# Side-chain requirements at a nanobody interface with YbeY

The target was the rRNA maturation RNase YbeY from Candidatus Berkelbacteria, with the sequence: MGCVKNCKRKTFVIRLKNLSTIKLDEKILYRFSKQIIDKSYHVEIIFVNKKKIKILNQKYRNLNQETDILTFTDEKKDSLHQIIICPEIAEKNSHQYNNNFEKELELLIFHGLQHIIGKHHL

The starting nanobody (VHH) had the sequence: QVQLVESGGGLVQAGGSLRLSCAASGYIDGISTLGWYRQAPGKERELVAGILIELGTTYYADSVKGRFTISRDNAKNTVYLQMNSLKPEDTAVYYCAARIFPRVSLSYWGQGTQVTVSS

Computed backbone of the complex, before any changes:
Amino acid sequence: MGCVKNCKRKTFVIRLKNLSTIKLDEKILYRFSKQIIDKSYHVEIIFVNKKKIKILNQKYRNLNQETDILTFTDEKKDSLHQIIICPEIAEKNSHQYNNNFEKELELLIFHGLQHIIGKHHL
Amino acid sequence: QVQLVESGGGLVQAGGSLRLSCAASGYIDGISTLGWYRQAPGKERELVAGILIELGTTYYADSVKGRFTISRDNAKNTVYLQMNSLKPEDTAVYYCAARIFPRVSLSYWGQGTQVTVSS
Repeated sequence: MGCVKNCKRKTFVIRLKNLSTIKLDEKILYRFSKQIIDKSYHVEIIFVNKKKIKILNQKYRNLNQETDILTFTDEKKDSLHQIIICPEIAEKNSHQYNNNFEKELELLIFHGLQHIIGKHHL
Repeated sequence: QVQLVESGGGLVQAGGSLRLSCAASGYIDGISTLGWYRQAPGKERELVAGILIELGTTYYADSVKGRFTISRDNAKNTVYLQMNSLKPEDTAVYYCAARIFPRVSLSYWGQGTQVTVSS
């Protein structure tokens, strides 16, 4: 095995998919996401309604309740990582805390991306 | 405790088609994501396509978008990769991989199936 560095760069891909009924400024959210995660990751950020995220939470966490975010990740950087966000719940939370809706979404995205980046487990 | 078995590889002329299958068995209820990866000789393994099982959302690498389609047959616990308009650059060993939720779970990998595209 030589000490030659791998000259090929991994393709960096962030894909946003809005499956919710709430209109989102995807260009701003994409630009924000690129500032946080490096080019070695493949990440989907998927926005879903309350019913969909509750189904996911029940199936995978055995919790029959709504949640604002779920992150599907593993120990391999080159895996497809997924962040699922419910913008309806984010909007509700922003009103409850008198916060900006777009900032609430950015906080959730930051949380999910940090989870992916920081999980070199175990 | 997930076993993945790929099939459907082979030799095909450029412009041709193949359909790969990934049959999953064992503890399959916990699978959140199934993906197809490929590795050509002397190259890094790369993600080709993926599917988030519960939502049915699909992901494609730019190099295969519009040519490859990932799909799922729930009744058979099988995920497919339909590969159309094949190019010599698609020549690789293709691997199926599964992620188990809820926490950071180990990825499970099949043994791989060879796809060779001749000009």

Residues are numbered sequentially along each chain, not by an antibody scheme. Every structure here was predicted, and every verdict on binding was computed from those models rather than measured.

The site on YbeY comprised a helical face (K52, L56, K59, Y60, R61), a surface of strands (R15, K17, H42, E44, I46, F72, Q82) and an acidic loop running from T73 to L80. In the starting model, CDR1 lay against target Y60 and F72, CDR2 spanned helix and strands, and CDR3 reached from the helix to the loop. Each variant was built on, and compared with, the best design so far, termed the parent sequence.

## CDR2 and the surface around target F72

The variant E54→F/T58→P/Y59→V performed on a par with the parent sequence in silico and was not retained. In CDR2, F54 still lay against target I55, L56 and Y60, but gave up the salt bridge to K59. P58 preserved the backbone hydrogen bond to target K17, presumably through its carbonyl. V59 remained on target R15, E44 and L80 without the tyrosine's hydrogen bond to H42. Neither lost polar contact appeared indispensable, although the swaps may have offset one another.

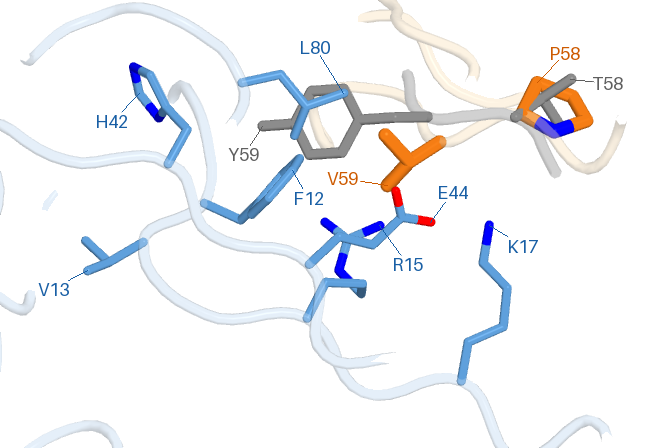
Binder swaps Y59→V and T58→P near target R15, K17, H42 and E44, with old side chains in gray, new ones in orange and target residues in blue. In every panel, a dashed line is a polar contact in that particular model; the text goes by what most predictions agree on, which may be fewer bonds.

L52→F/R103→P outperformed the parent sequence in silico and replaced it. The CDR2 leucine had rested on target F72 and Q82, and phenylalanine kept both while extending to L56. The larger ring plausibly filled the hydrophobic space between helix and strands more completely. Binder position 103 made no persistent target contact before or after, but proline may have stiffened CDR3, so the gain could not be assigned to either swap alone.

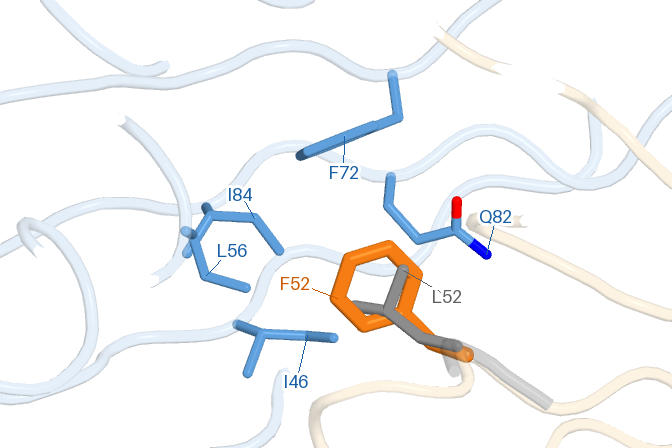
Binder swap L52→F among target I46, L56, F72, Q82 and I84.

With S32→A/F52→L, the design underperformed by a wide margin. Restoring leucine removed the contact with target L56, while A32 in CDR1 touched target Y60 but no longer F72. Binder T33 and R99 also lost their hydrogen bonds to target Q82. Trimming two side chains beside the same aromatic ring may have loosened the centre of the interface.

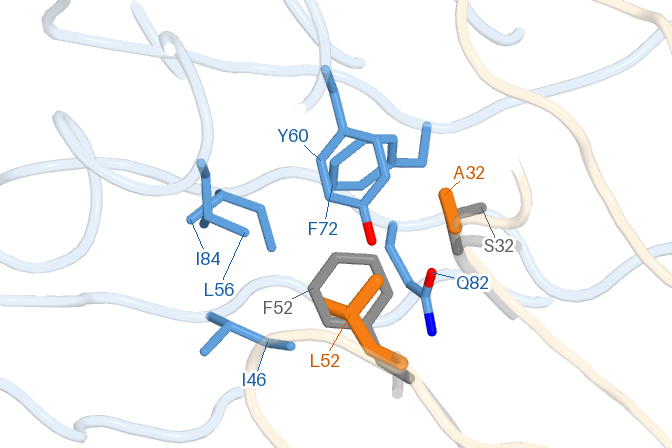
Binder swaps F52→L and S32→A beside target L56, Y60, F72 and Q82.

The combination S32→A/T57→V/P102→G underperformed in silico. A32 retained target Y60 and F72, and V57 sat on target K17 and I46 as the similarly shaped threonine had. G102 lost the proline's contact with target Y60. Greater flexibility in CDR3 or loss of the serine hydroxyl could have been responsible, but the contacts did not settle the cause.

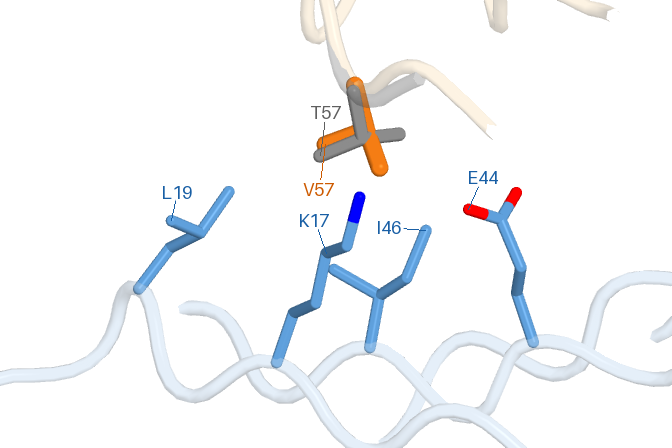
Binder swap T57→V with target K17, L19, E44 and I46.

## CDR3 and the acidic loop

R99→S/F101→L, two swaps in CDR3, underperformed the parent sequence. R99 had lain along target T73, paired with D74, and hydrogen-bonded to Q82 and the L80 backbone. Serine managed only a hydrogen bond to D74. L101 kept target F72 but lost Y60, which the phenylalanine had also covered. The smaller replacements probably lacked the reach to connect separate parts of the site.

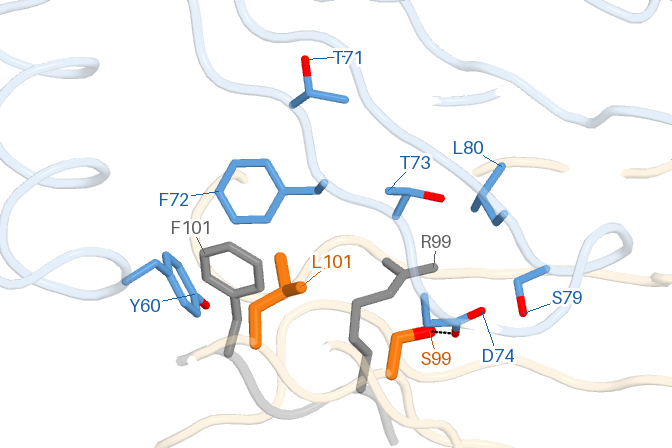
Binder swaps R99→S and F101→L near target Y60, F72, D74 and L80.

The variant G30→V/T33→H/R99→H underperformed severely in silico, and no reliable complex could be modelled. In the parent sequence, G30 only grazed target Y60, whereas T33 and R99 both hydrogen-bonded to target Q82. Two histidine rings may have fitted poorly around that glutamine, or valine may have distorted CDR1, but without a trustworthy structure both ideas remained conjecture.

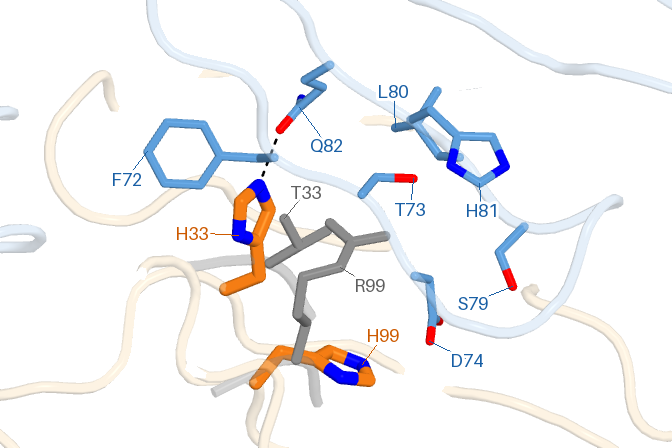
Binder swaps R99→H and T33→H with target F72, D74, L80 and Q82.

## The target's strand edge and helical face

I31→T/T58→M/Y59→L heavily underperformed the parent sequence. The backbone hydrogen bonds from binder 31 to target Y60, binder 58 to target K17 and binder Y60 to target R15 all disappeared. L59 now lay on target F32 and F110, outside the original site. The modelled nanobody had therefore moved, and these new contacts more likely reflected loss of the original fit than a useful alternative.

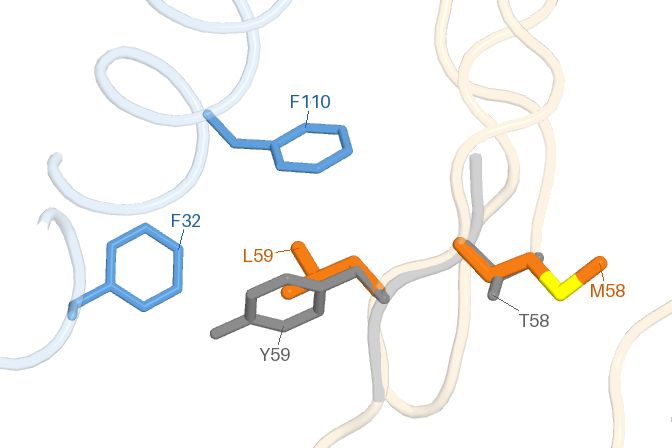
Binder swaps Y59→L and T58→M near target F32 and F110, with the old binder laid onto the new pose.

In silico, S32→A/F101→A/P102→S underperformed. Both alanines still touched target Y60 and F72, and S102 exchanged the proline's packing on Y60 for a hydrogen bond to its backbone. Elsewhere, binder F52 lost target Q82 and binder Y60 lost its backbone bond to target R15. A methyl group buries much less surface than a phenyl ring, so position 101 may have kept its partners while contributing less.

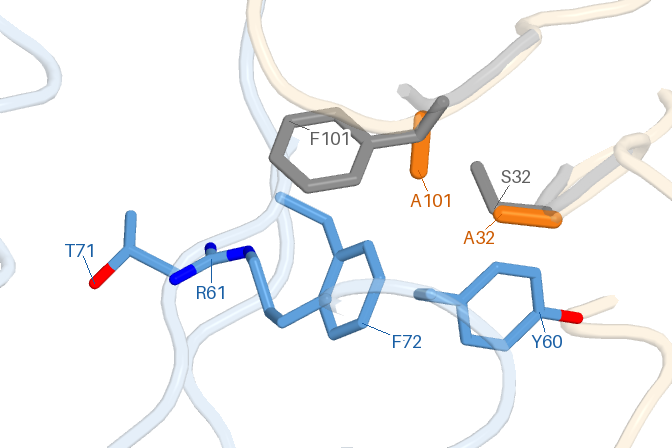
Binder swaps F101→A and S32→A against target Y60, R61, T71 and F72.

The CDR2 variant E54→W/T58→H/Y59→Q also underperformed. Q59 formed hydrogen bonds to target R15 and E44 in place of the tyrosine's bond to H42, but H58 lost the backbone bond to target K17. W54 reached target F72 while losing Y60 and the K59 salt bridge, and binder I31 and S32 lost their contacts. The bulky indole may have displaced CDR1, at a cost the new hydrogen bonds did not repay.

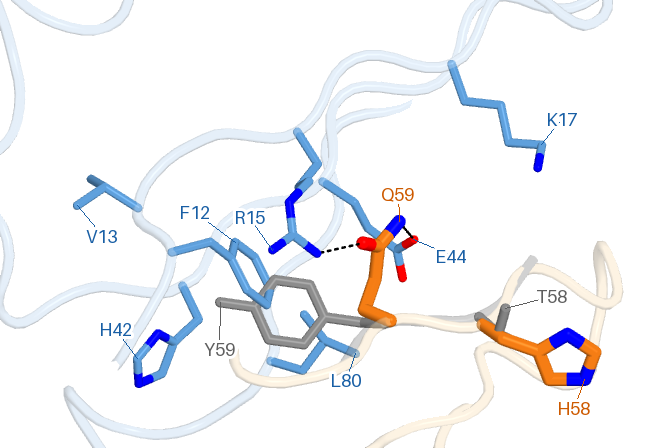
Binder swaps Y59→Q and T58→H beside target R15, K17, H42 and E44.

The pair F52→A/E54→D underperformed by a large margin, and the nanobody could not be placed with confidence. F52 had joined target L56, F72 and Q82, while E54 had lain along target L56 and Y60 and paired with K59. Because the salt bridge had earlier been lost without net harm, a cavity left by the missing ring seemed the likelier cause, though the shorter aspartate may also have packed less well.

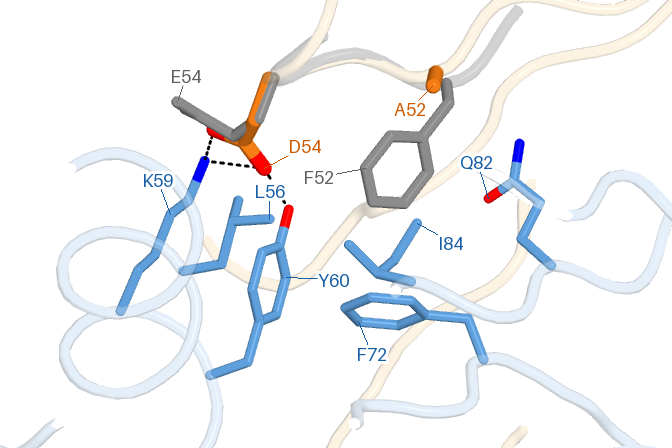
Binder swaps E54→D and F52→A with target L56, K59, Y60 and F72.

I31→R/T58→Q/Y59→I underperformed sharply in silico and yielded no dependable model of the complex. The replaced residues had supplied backbone bonds to target Y60 and K17, along with the tyrosine's broad contact over R15, H42, E44 and L80. An arginine near the positively charged helix may have been unfavorable, but the individual effects could not be separated.

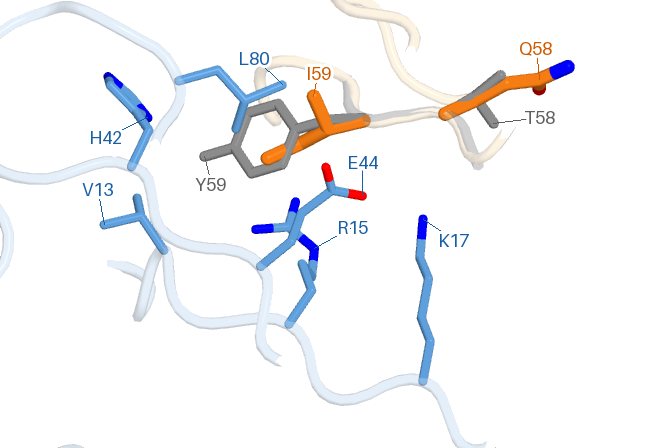
Binder swaps Y59→I and T58→Q near target R15, K17, H42 and E44, with the variant laid onto the earlier design's pose.

Carrying G30→S/S32→A/E54→L, the next variant greatly underperformed the parent sequence. S30 remained marginal, A32 kept target Y60 and F72, and L54 stayed on the helix without a salt bridge. Further away, binder T33 lost its bond to target Q82 and binder L47 left target H42. These modest changes did not readily explain so large a decline.

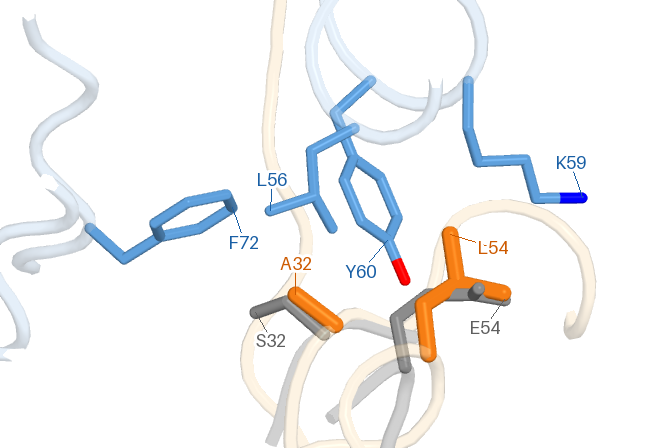
Binder swaps E54→L and S32→A against target L56, K59, Y60 and F72.

## CDR1 and the flanks of the site

S32→L/T57→N underperformed markedly in silico. L32 still touched target Y60 and F72, but neighbouring T33 lost its bond to target Q82, perhaps because the larger side chain shifted CDR1. N57 gained a hydrogen bond to target E44 at the expense of packing on K17 and I46. That was plausibly a poor exchange, since an exposed hydrogen bond competes with water.

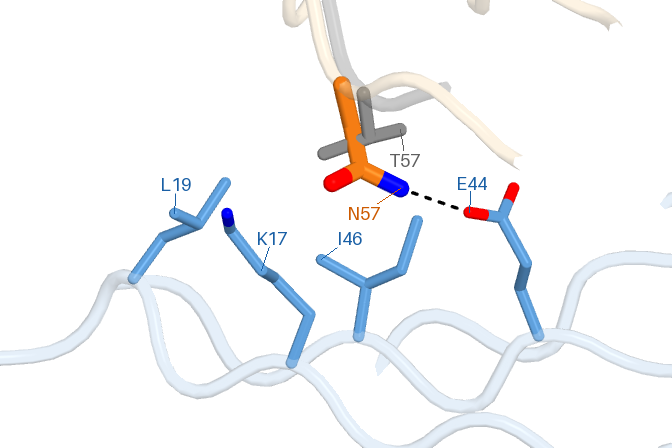
Binder swap T57→N among target K17, L19, E44 and I46.

The variant T57→V/P102→R/S107→R outperformed in silico and became the parent sequence. Where S107 had hydrogen-bonded to target D74, R107 formed salt bridges with D74 and D78 and both touched and hydrogen-bonded to S79. Binder R99 gave up its own D74 salt bridge and gained a bond to the target F72 backbone. V57 retained target K17 and I46, while R102 only brushed target Y60 and R61. A long cationic side chain meeting the acidic loop was the most plausible source of the gain, although it was not tested alone.

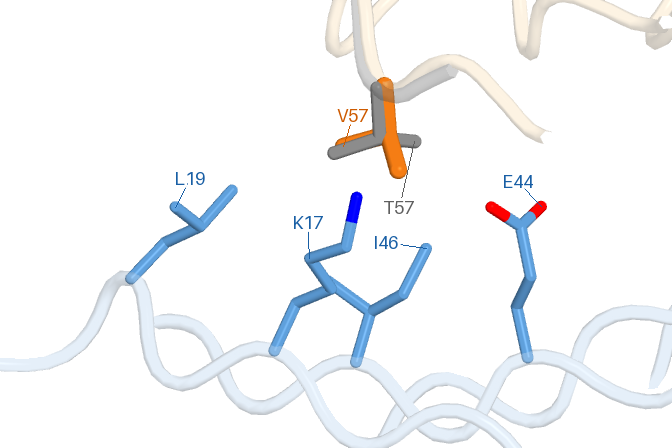
Binder swap T57→V beside target K17, L19, E44 and I46.

I31→L/S32→A underperformed this parent sequence by a wide margin. L31 kept the backbone bond to target Y60, and A32 still lay on target Y60 and F72. In CDR3, R99 traded its bond to the target F72 backbone for the earlier D74 salt bridge, and F101 lost target R61. The local contacts offered no explanation, but the result suggested that CDR1 was sensitive even to conservative swaps.

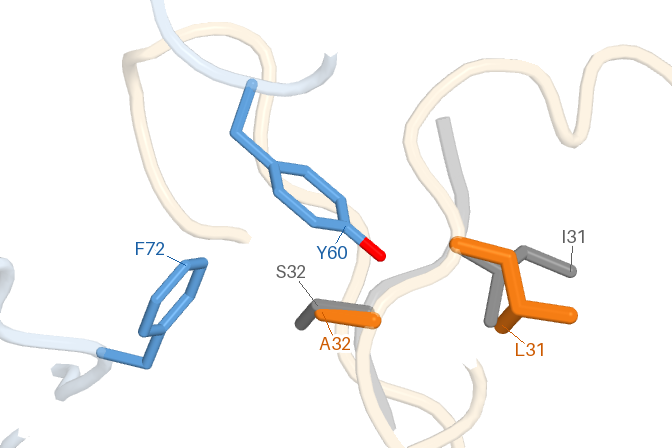
Binder swaps S32→A and I31→L with target Y60 and F72.

## The interface as a whole

The best design carried L52→F/T57→V/P102→R/R103→P/S107→R and far outperformed the starting nanobody in silico, with a confidently predicted interface.

Its sequence was: QVQLVESGGGLVQAGGSLRLSCAASGYIDGISTLGWYRQAPGKERELVAGIFIELGVTYYADSVKGRFTISRDNAKNTVYLQMNSLKPEDTAVYYCAARIFRPVSLRYWGQGTQVTVSS

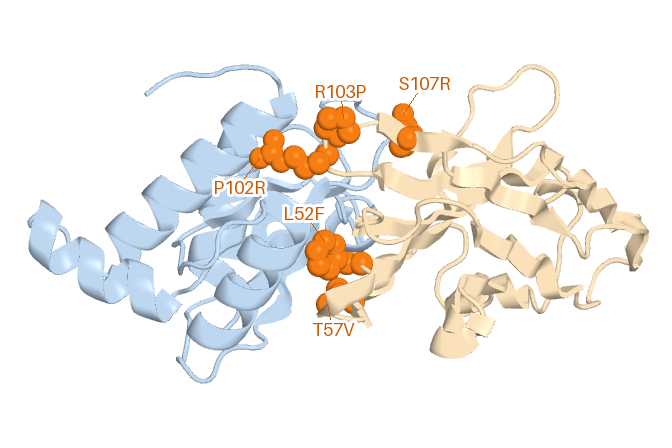
The whole final complex, with the target in pale blue, the binder in pale orange and side chains that differ from the start as orange spheres.

Because swaps always came in groups, the preferences at single positions remained inferences. At the centre, the predictions favored aromatic rings at binder 52 and 101, linking target F72 to L56 and Y60 on the helix. At the acidic loop, they favored long cationic side chains, with binder R107 facing target D74 and D78 and binder R99 bonding to the target backbone and Q82. Along the strands, they favored a compact, branched residue at binder 57 over target K17 and I46, and intact backbone bonds from binder 58 and 60. Binder E54, T58 and Y59 tolerated one joint replacement, but no variant altering them improved on its parent.

In CDR1, the predictions favored leaving I31, S32 and T33 alone, since every variant that changed any of them underperformed, even when the local contacts appeared intact. They also argued against shrinking binder F52, R99 or F101, and against accepting new hydrogen bonds at the price of established packing.